The starting design is an 86-residue minibinder that lays its second helix and several strands against RimI, the ribosomal protein S18 acetylase from Xanthomonadales. All structures and binding effects described here are computed, and none has been measured.

Target sequence: MVRYRLANEGDIPQMTAIRLGVRENRLSDPGWLTRAKWIDALSTSGNAATWVAERAGEVVGFATGRIAEADIWALFVDPRHEGQGIGRGLLARVATWMFGAGVGEIRLGTAEGTRADRFYRRNGWKRGERTDKGEVVYRLQCKVSPPAGSGPGQPTPEPGI

Starting binder sequence: MSLEEFLEELREELREKAKEALEEKGIEITEEVEESIEEMIEAAIQGIEIRMEAGKKDIEKVEVGLEFYDPDNGNIFLPVKIKLKQ

Modelled complex:
Amino acid sequence: MVRYRLANEGDIPQMTAIRLGVRENRLSDPGWLTRAKWIDALSTSGNAATWVAERAGEVVGFATGRIAEADIWALFVDPRHEGQGIGRGLLARVATWMFGAGVGEIRLGTAEGTRADRFYRRNGWKRGERTDKGEVVYRLQCKVSPPAGSGPGQPTPEPGI
Amino acid sequence: MSLEEFLEELREELREKAKEALEEKGIEITEEVEESIEEMIEAAIQGIEIRMEAGKKDIEKVEVGLEFYDPDNGNIFLPVKIKLKQ
């Protein structure tokens, strides 16, 4: 059974191994992935958080969201564990956290025509425009109710609570 | 009410609404589904806490949606939206 939880510093070695071991979207410079970058992705001080997927004590995937940017910064699954819904599970936890924090729409960019492109399309993200760098933008809105009726209590985030 | 008491009441309400959303769709609440519900609640609470750091705890309405359910592993996506009192 796969468990999903917030990442901590102890997860950094396994997350690093996953990031460096993927077959698509490889880092050209492994040294770019510093401890400081991981710590920024683990910060709970108000902007980023990372979830890990854990199976039998092993981290098998992770995902990072950023509130100010309203984006998914990272989503990686260990290639040995692909095809088991782990990416969907990670994305669900990160998106729920971001919606809870008041983000109304989450976005990301991914390379067109890849497995990642097909993954987001099949998992309820709305496919949008191409960027100057050949990526396609996907968006996910928080859909908890139908459009507003005449009654009170319609879901509208209030700034400055 | 303390923050801890407020969050515990909120967790209970989220749990009830999540189960209602699933039952409305005819989805059985298995042990795997219950674990997914708890993980989704924790993710929501972690996000909500960011908004609550100003000490305001007056919630008017809590809404829970259901984006997907995966019967093979019990995984769910339950987006949460909260409306605060003015």

The binder's Met40, Ala43 and Phe77 rest on a target helix that includes Ala92, Arg93 and Thr96. Nearby, binder Glu39 and Asn75 make polar contacts with the target's Tyr4 and Arg93, while binder Lys81 reaches a target loop at Cys142 and Val144. Each variant carries one mutation in the binder and is compared with the working design, the best found so far.

## Position 63

Consider Glu63 to Ser. Does it raise, lower or preserve binding to the target? It is predicted to preserve it.

Glu63, on the binder's first strand, leans against target Val144, whereas the shorter serine has no lasting contact. Elsewhere, binder Glu39 gains a salt bridge to target Arg3. Either the Val144 contact matters little or the changes offset each other. The working design keeps Glu63.

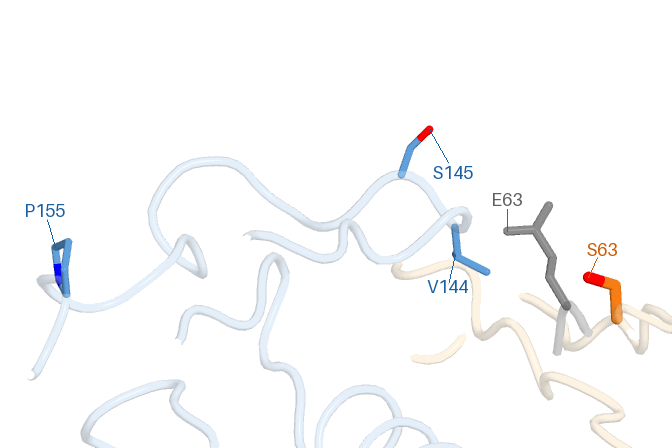
Glu63 to Ser beside target Val144, Ser145 and Pro155, with the old side chain in gray, the new one in orange and target residues in blue. Dashes in these pictures mark polar contacts in a single prediction; a bond that most other predictions lack is treated as absent in the text.

## Position 40

Would the Met40 to Trp variant be a stronger or a weaker candidate for binding? Much weaker, the prediction says.

Met40 extends from the second helix onto the target's Ala92, Arg93 and Thr96. With tryptophan, the binder cannot be placed reliably, so the new contacts are unknown. A flexible methionine can mold itself to a helix surface, and a broad, rigid ring probably lacks room there. Met40 stays.

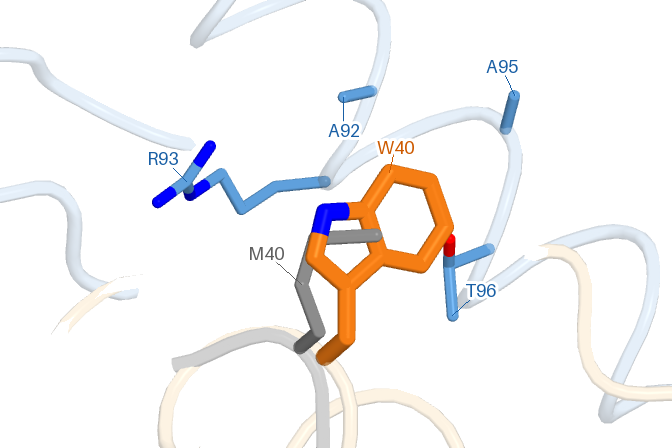
Met40 to Trp, overlaid on the earlier pose, with target Ala92, Arg93, Ala95 and Thr96.

## Position 67

What's the verdict on Glu67 to Ser? Favorable, with stronger binding predicted.

Glu67, on the second strand, only grazes the target's Leu140 and Lys143, and serine makes no persistent contact. Binder Asn75 loses its hydrogen bond to target Tyr4, while binder Glu39 gains the salt bridge to target Arg3. That bridge also appeared with Ser63, without benefit, so it is a doubtful explanation. Perhaps it helps to remove a charge that has no firm partner. Ser67 joins the working design.

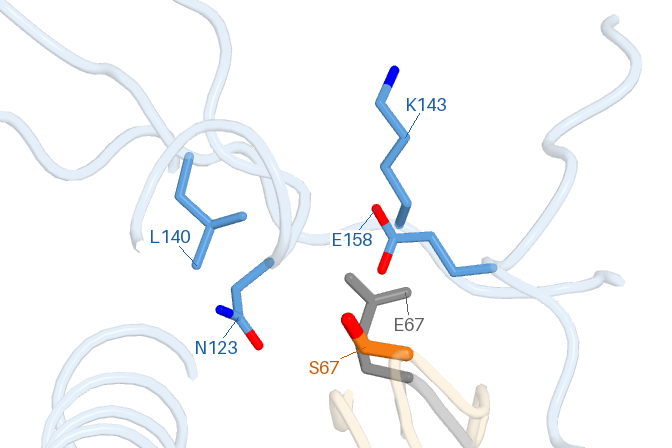
Glu67 to Ser, with target Asn123, Leu140, Lys143 and Glu158.

## Position 6

Is the Phe6 to Tyr variant going to bind the target worse? No, it is expected to bind better.

This position lies in the binder's first helix, and neither ring has a sustained contact with the target. The contacts therefore do not explain the gain, though the added hydroxyl might affect the binder's own fold. Tyr6 is carried forward alongside Ser67.

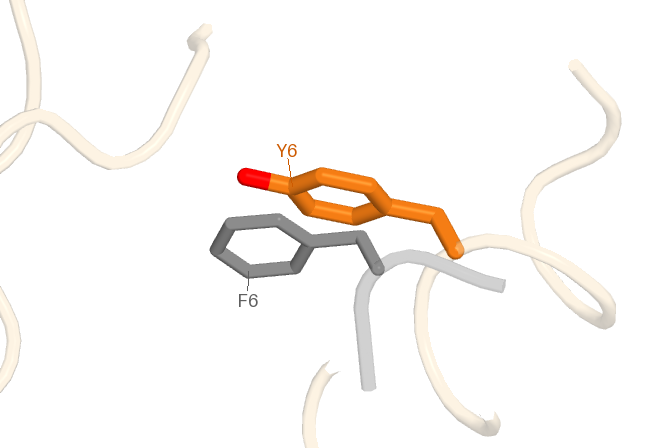
Phe6 to Tyr, with no target residue near enough to be drawn.

## Position 51

Arg51 to Asn: keep or toss? Toss, since modelled binding falls sharply.

Arg51, on the second helix, lies against the target's Ala101 and Gly102. Asparagine merely brushes target Trp97, Gly100 and Ala101, and the binder shifts. Binder Ser36, Ala43 and Gln46 find new contacts, but Glu32 loses its hold on target Met1 and Glu35 its salt bridge to target Arg3. Arginine's long side chain may help hold the whole helix in position.

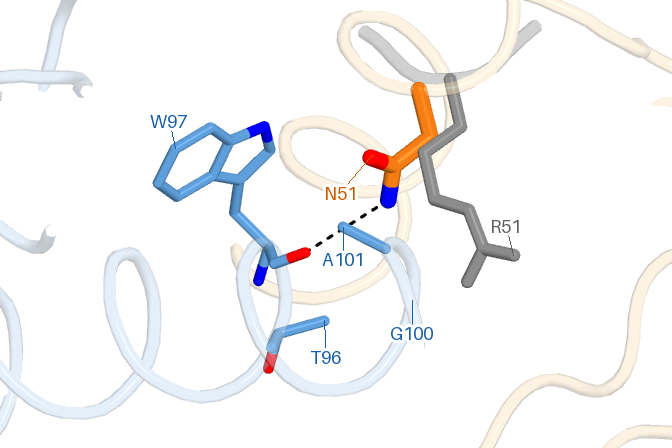
Arg51 to Asn, with the old binder overlaid on the new pose, beside target Thr96, Trp97, Gly100 and Ala101.

## Position 46

Suppose Gln46 becomes Ala. Does binding rise, fall or hold? In the model, it holds about level.

Gln46, also on the second helix, rests against target Leu6. Alanine gives that up and only skims target Trp97, while binder Asp70 picks up a contact with target Pro155. The Leu6 contact looks dispensable, but with no clear gain the working design retains Gln46.

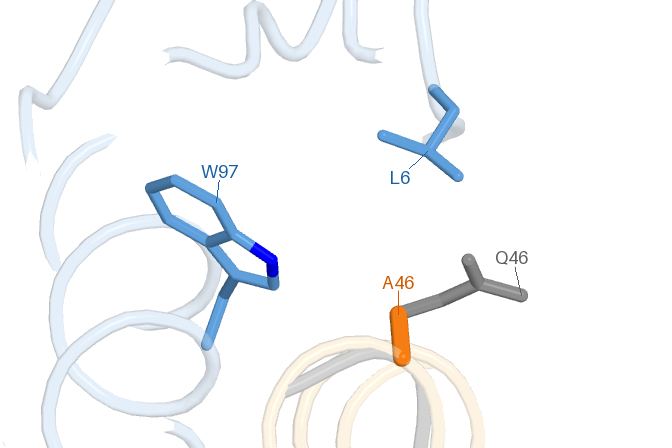
Gln46 to Ala, with target Leu6 and Trp97.

## Position 73

Does Asn73 to Tyr make a stronger or a weaker candidate? A far weaker one, by prediction.

In the working design, this loop asparagine makes only glancing contact with target Gln84. Tyrosine lies against the target's Gln84 and Gly85 and hydrogen-bonds to the backbone of Gly83. Binder Asp70 also gains a salt bridge to target Arg88, and Asn75 a hydrogen bond to the backbone of target Gly85.

These additions do not account for the decline. Asparagine readily adopts backbone shapes that suit tight turns, so tyrosine may strain the loop. Asn73 remains.

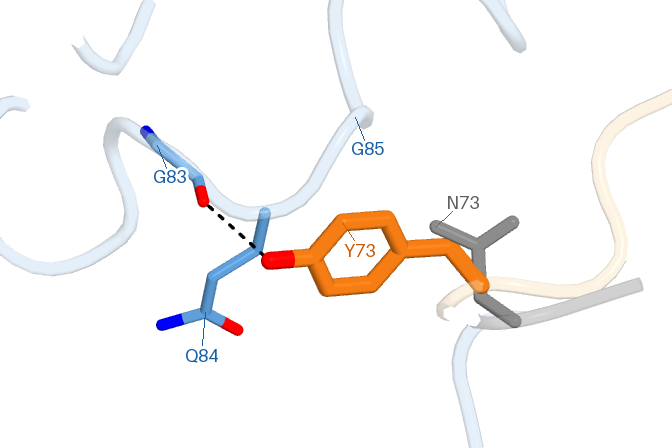
Asn73 to Tyr, with target Gly83, Gln84 and Gly85.

## Position 64

How does the verdict fall on Val64 to Leu? Unfavorable, with weaker binding computed.

Val64, on the first strand, sits just within reach of target Val144, and leucine keeps no regular contact. Binder Ile50 newly meets target Ile67, and binder Ile82 meets target Gly100, so the contacts offer no clear cause. Valine branches close to the backbone and generally suits strands better, which may be why it is preferred. Val64 is kept.

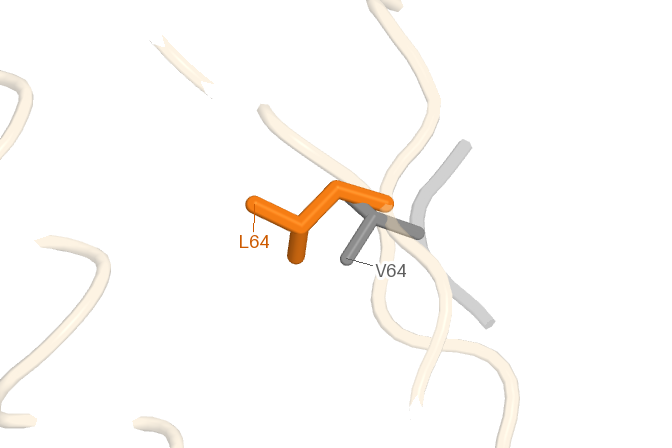
Val64 to Leu, with no target residue close enough to show.

## Position 75

Will the Asn75 to Glu variant bind worse? Yes, far worse according to the prediction.

Asn75, on the third strand, hydrogen-bonds to target Arg93. Glutamate might seem a natural partner for arginine, yet the variant yields no dependable binding arrangement. It is longer and cannot donate a hydrogen bond, so the site may need asparagine's particular geometry. The mutation is dropped.

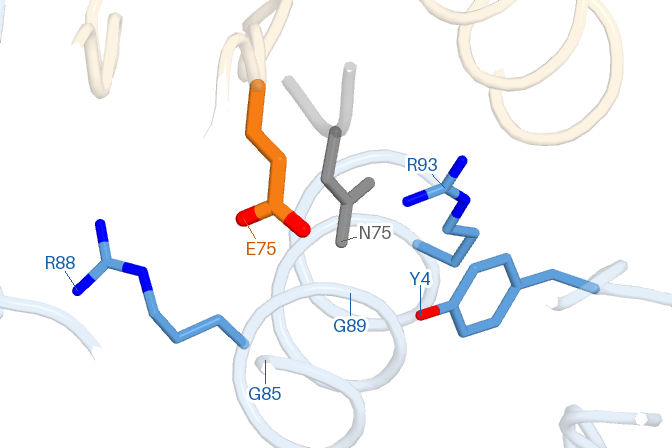
Asn75 to Glu, with target Tyr4, Gly85, Arg88, Gly89 and Arg93.

## Position 68

Keep or toss Phe68 to Glu? Toss, as predicted binding worsens greatly.

Phe68, on the second strand, lies against target Arg88, and glutamate forms a salt bridge with that same residue. However, binder Arg51 loses target Gly102, Phe77 loses target Leu140, and Asn75 trades its bond to target Arg93 for one to the backbone of Gly85. The aromatic ring probably supports the surrounding interface in a way that a charge pair cannot.

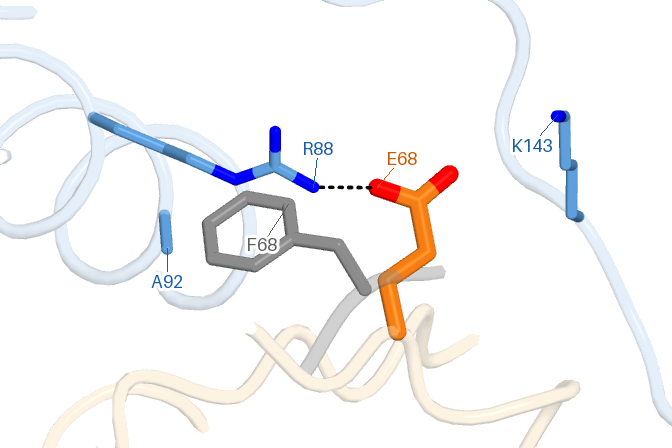
Phe68 to Glu, with target Arg88, Ala92 and Lys143.

## Position 52

Take Met52 to Ile. Is binding raised, lowered or preserved? Roughly preserved, in the model.

Although position 52 is on the second helix, neither side chain stays in contact with the target. Exchanging one hydrophobic residue for another appears to be tolerated here, and the working design keeps Met52.

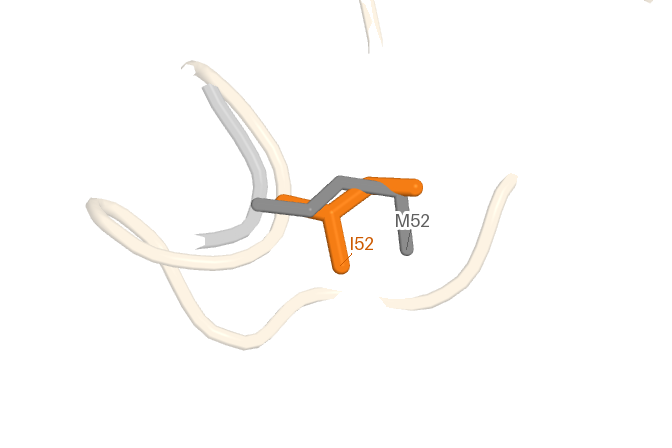
Met52 to Ile, with no target residue within drawing range.

## Position 81

Would Lys81 to Ala give a stronger or a weaker candidate? The prediction is a much weaker one.

Lys81, on the fourth strand, rests against target Cys142. Alanine contacts target Val144 instead, and binder Glu32 loses its contact with target Met1. No lysine salt bridge is seen, so its long hydrocarbon stem may be what suits this loop. Lys81 stays.

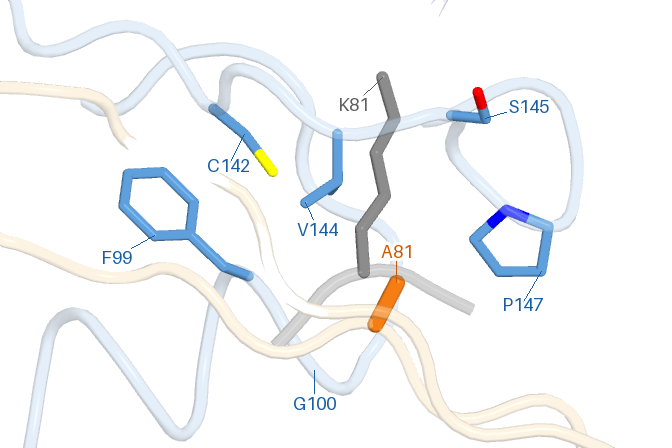
Lys81 to Ala, with target Phe99, Gly100, Cys142, Val144, Ser145 and Pro147.

## Position 79

What is the verdict on Pro79 to Ser? Strongly unfavorable for predicted binding.

Pro79 sits in a loop, lightly touching the target's Thr96, Phe99, Cys142, Lys143 and Val144. Serine adds a hydrogen bond to the backbone of target Lys143, and binder Ile50 gains a contact with target Ile67. These gains may not repay the loss of proline's rigid, nonpolar ring in partly hydrophobic surroundings. Pro79 is retained.

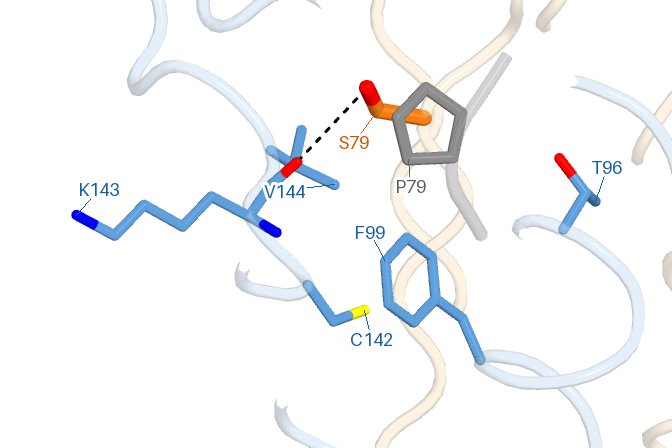
Pro79 to Ser, with target Thr96, Phe99, Cys142, Lys143 and Val144.

## Position 81 again

Is the Lys81 to Pro variant going to bind worse? Yes, it is computed to be far worse.

Proline gives up the contact with target Cys142 and only grazes Val144. The binder shifts, making new contacts through Ser36, Glu39 and Gly47 but losing those from Arg51, Phe68 and Asn75 to target Gly102, Arg88 and Arg93, respectively. Like alanine, proline lacks lysine's reach, the likely shared problem, and it may also distort the strand. Lys81 remains.

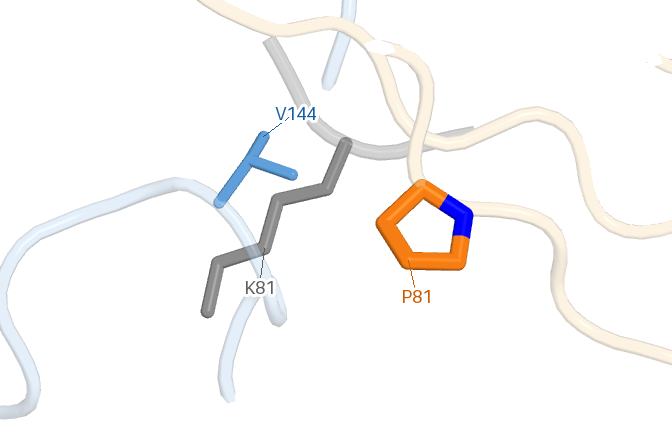
Lys81 to Pro, with the old binder overlaid on the new pose, beside target Val144.

## Position 75 again

Asn75 to Thr: keep or toss? Toss, because expected binding drops steeply.

Threonine can form hydrogen bonds, but it is shorter than asparagine and branched. As with glutamate, no trustworthy placement emerges. Together, the two variants suggest that both asparagine's length and its amide matter beside target Arg93.

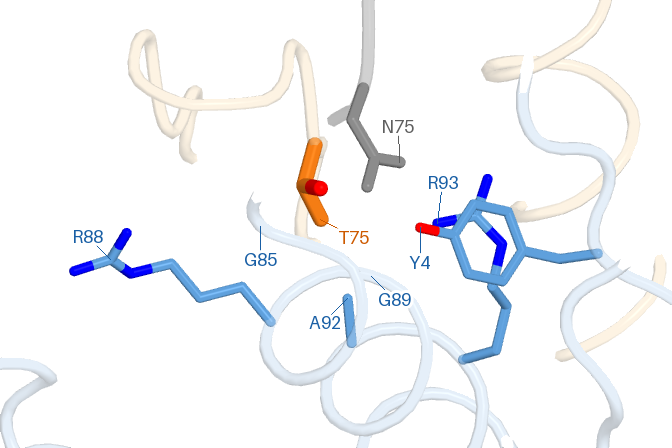
Asn75 to Thr, with target Tyr4, Gly85, Arg88, Gly89, Ala92 and Arg93.

## What the predictions favor

The best design carries Glu67 to Ser and Phe6 to Tyr. It is predicted to bind far better than the starting design, and its interface is modelled with confidence.

Final binder sequence: MSLEEYLEELREELREKAKEALEEKGIEITEEVEESIEEMIEAAIQGIEIRMEAGKKDIEKVEVGLSFYDPDNGNIFLPVKIKLKQ

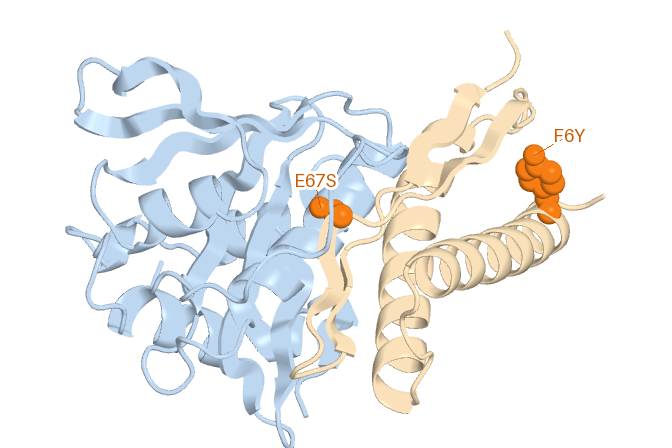
The whole final complex, with the target in pale blue, the binder in pale orange and side chains that differ from the start as orange spheres.

Against the target's central contact helix, the predictions favor flexible Met40 on Ala92, Arg93 and Thr96, the Asn75 amide at Arg93, and aromatic Phe68 on Arg88. Toward the edges, they favor long side chains, with binder Arg51 reaching target Ala101 and Gly102, and binder Lys81 reaching target Cys142. The binder's acidic Glu35 and Glu39 pair with target Arg3, Glu39 also with Arg93, and its nonpolar Ala43, Ile48, Ile50 and Phe77 add packing, though none of these was varied.

Binder Val64, Asn73 and Pro79 seem worth preserving, perhaps for the shape they give the chain, while positions 46, 52 and 63 tolerate the mutations tried. Both gains come from residues with no steady target contact, small Ser67 and aromatic Tyr6. The predictions argue against a bulky ring at position 40, shortening positions 51 or 81, and giving up a well-fitting side chain merely to add a hydrogen bond or salt bridge.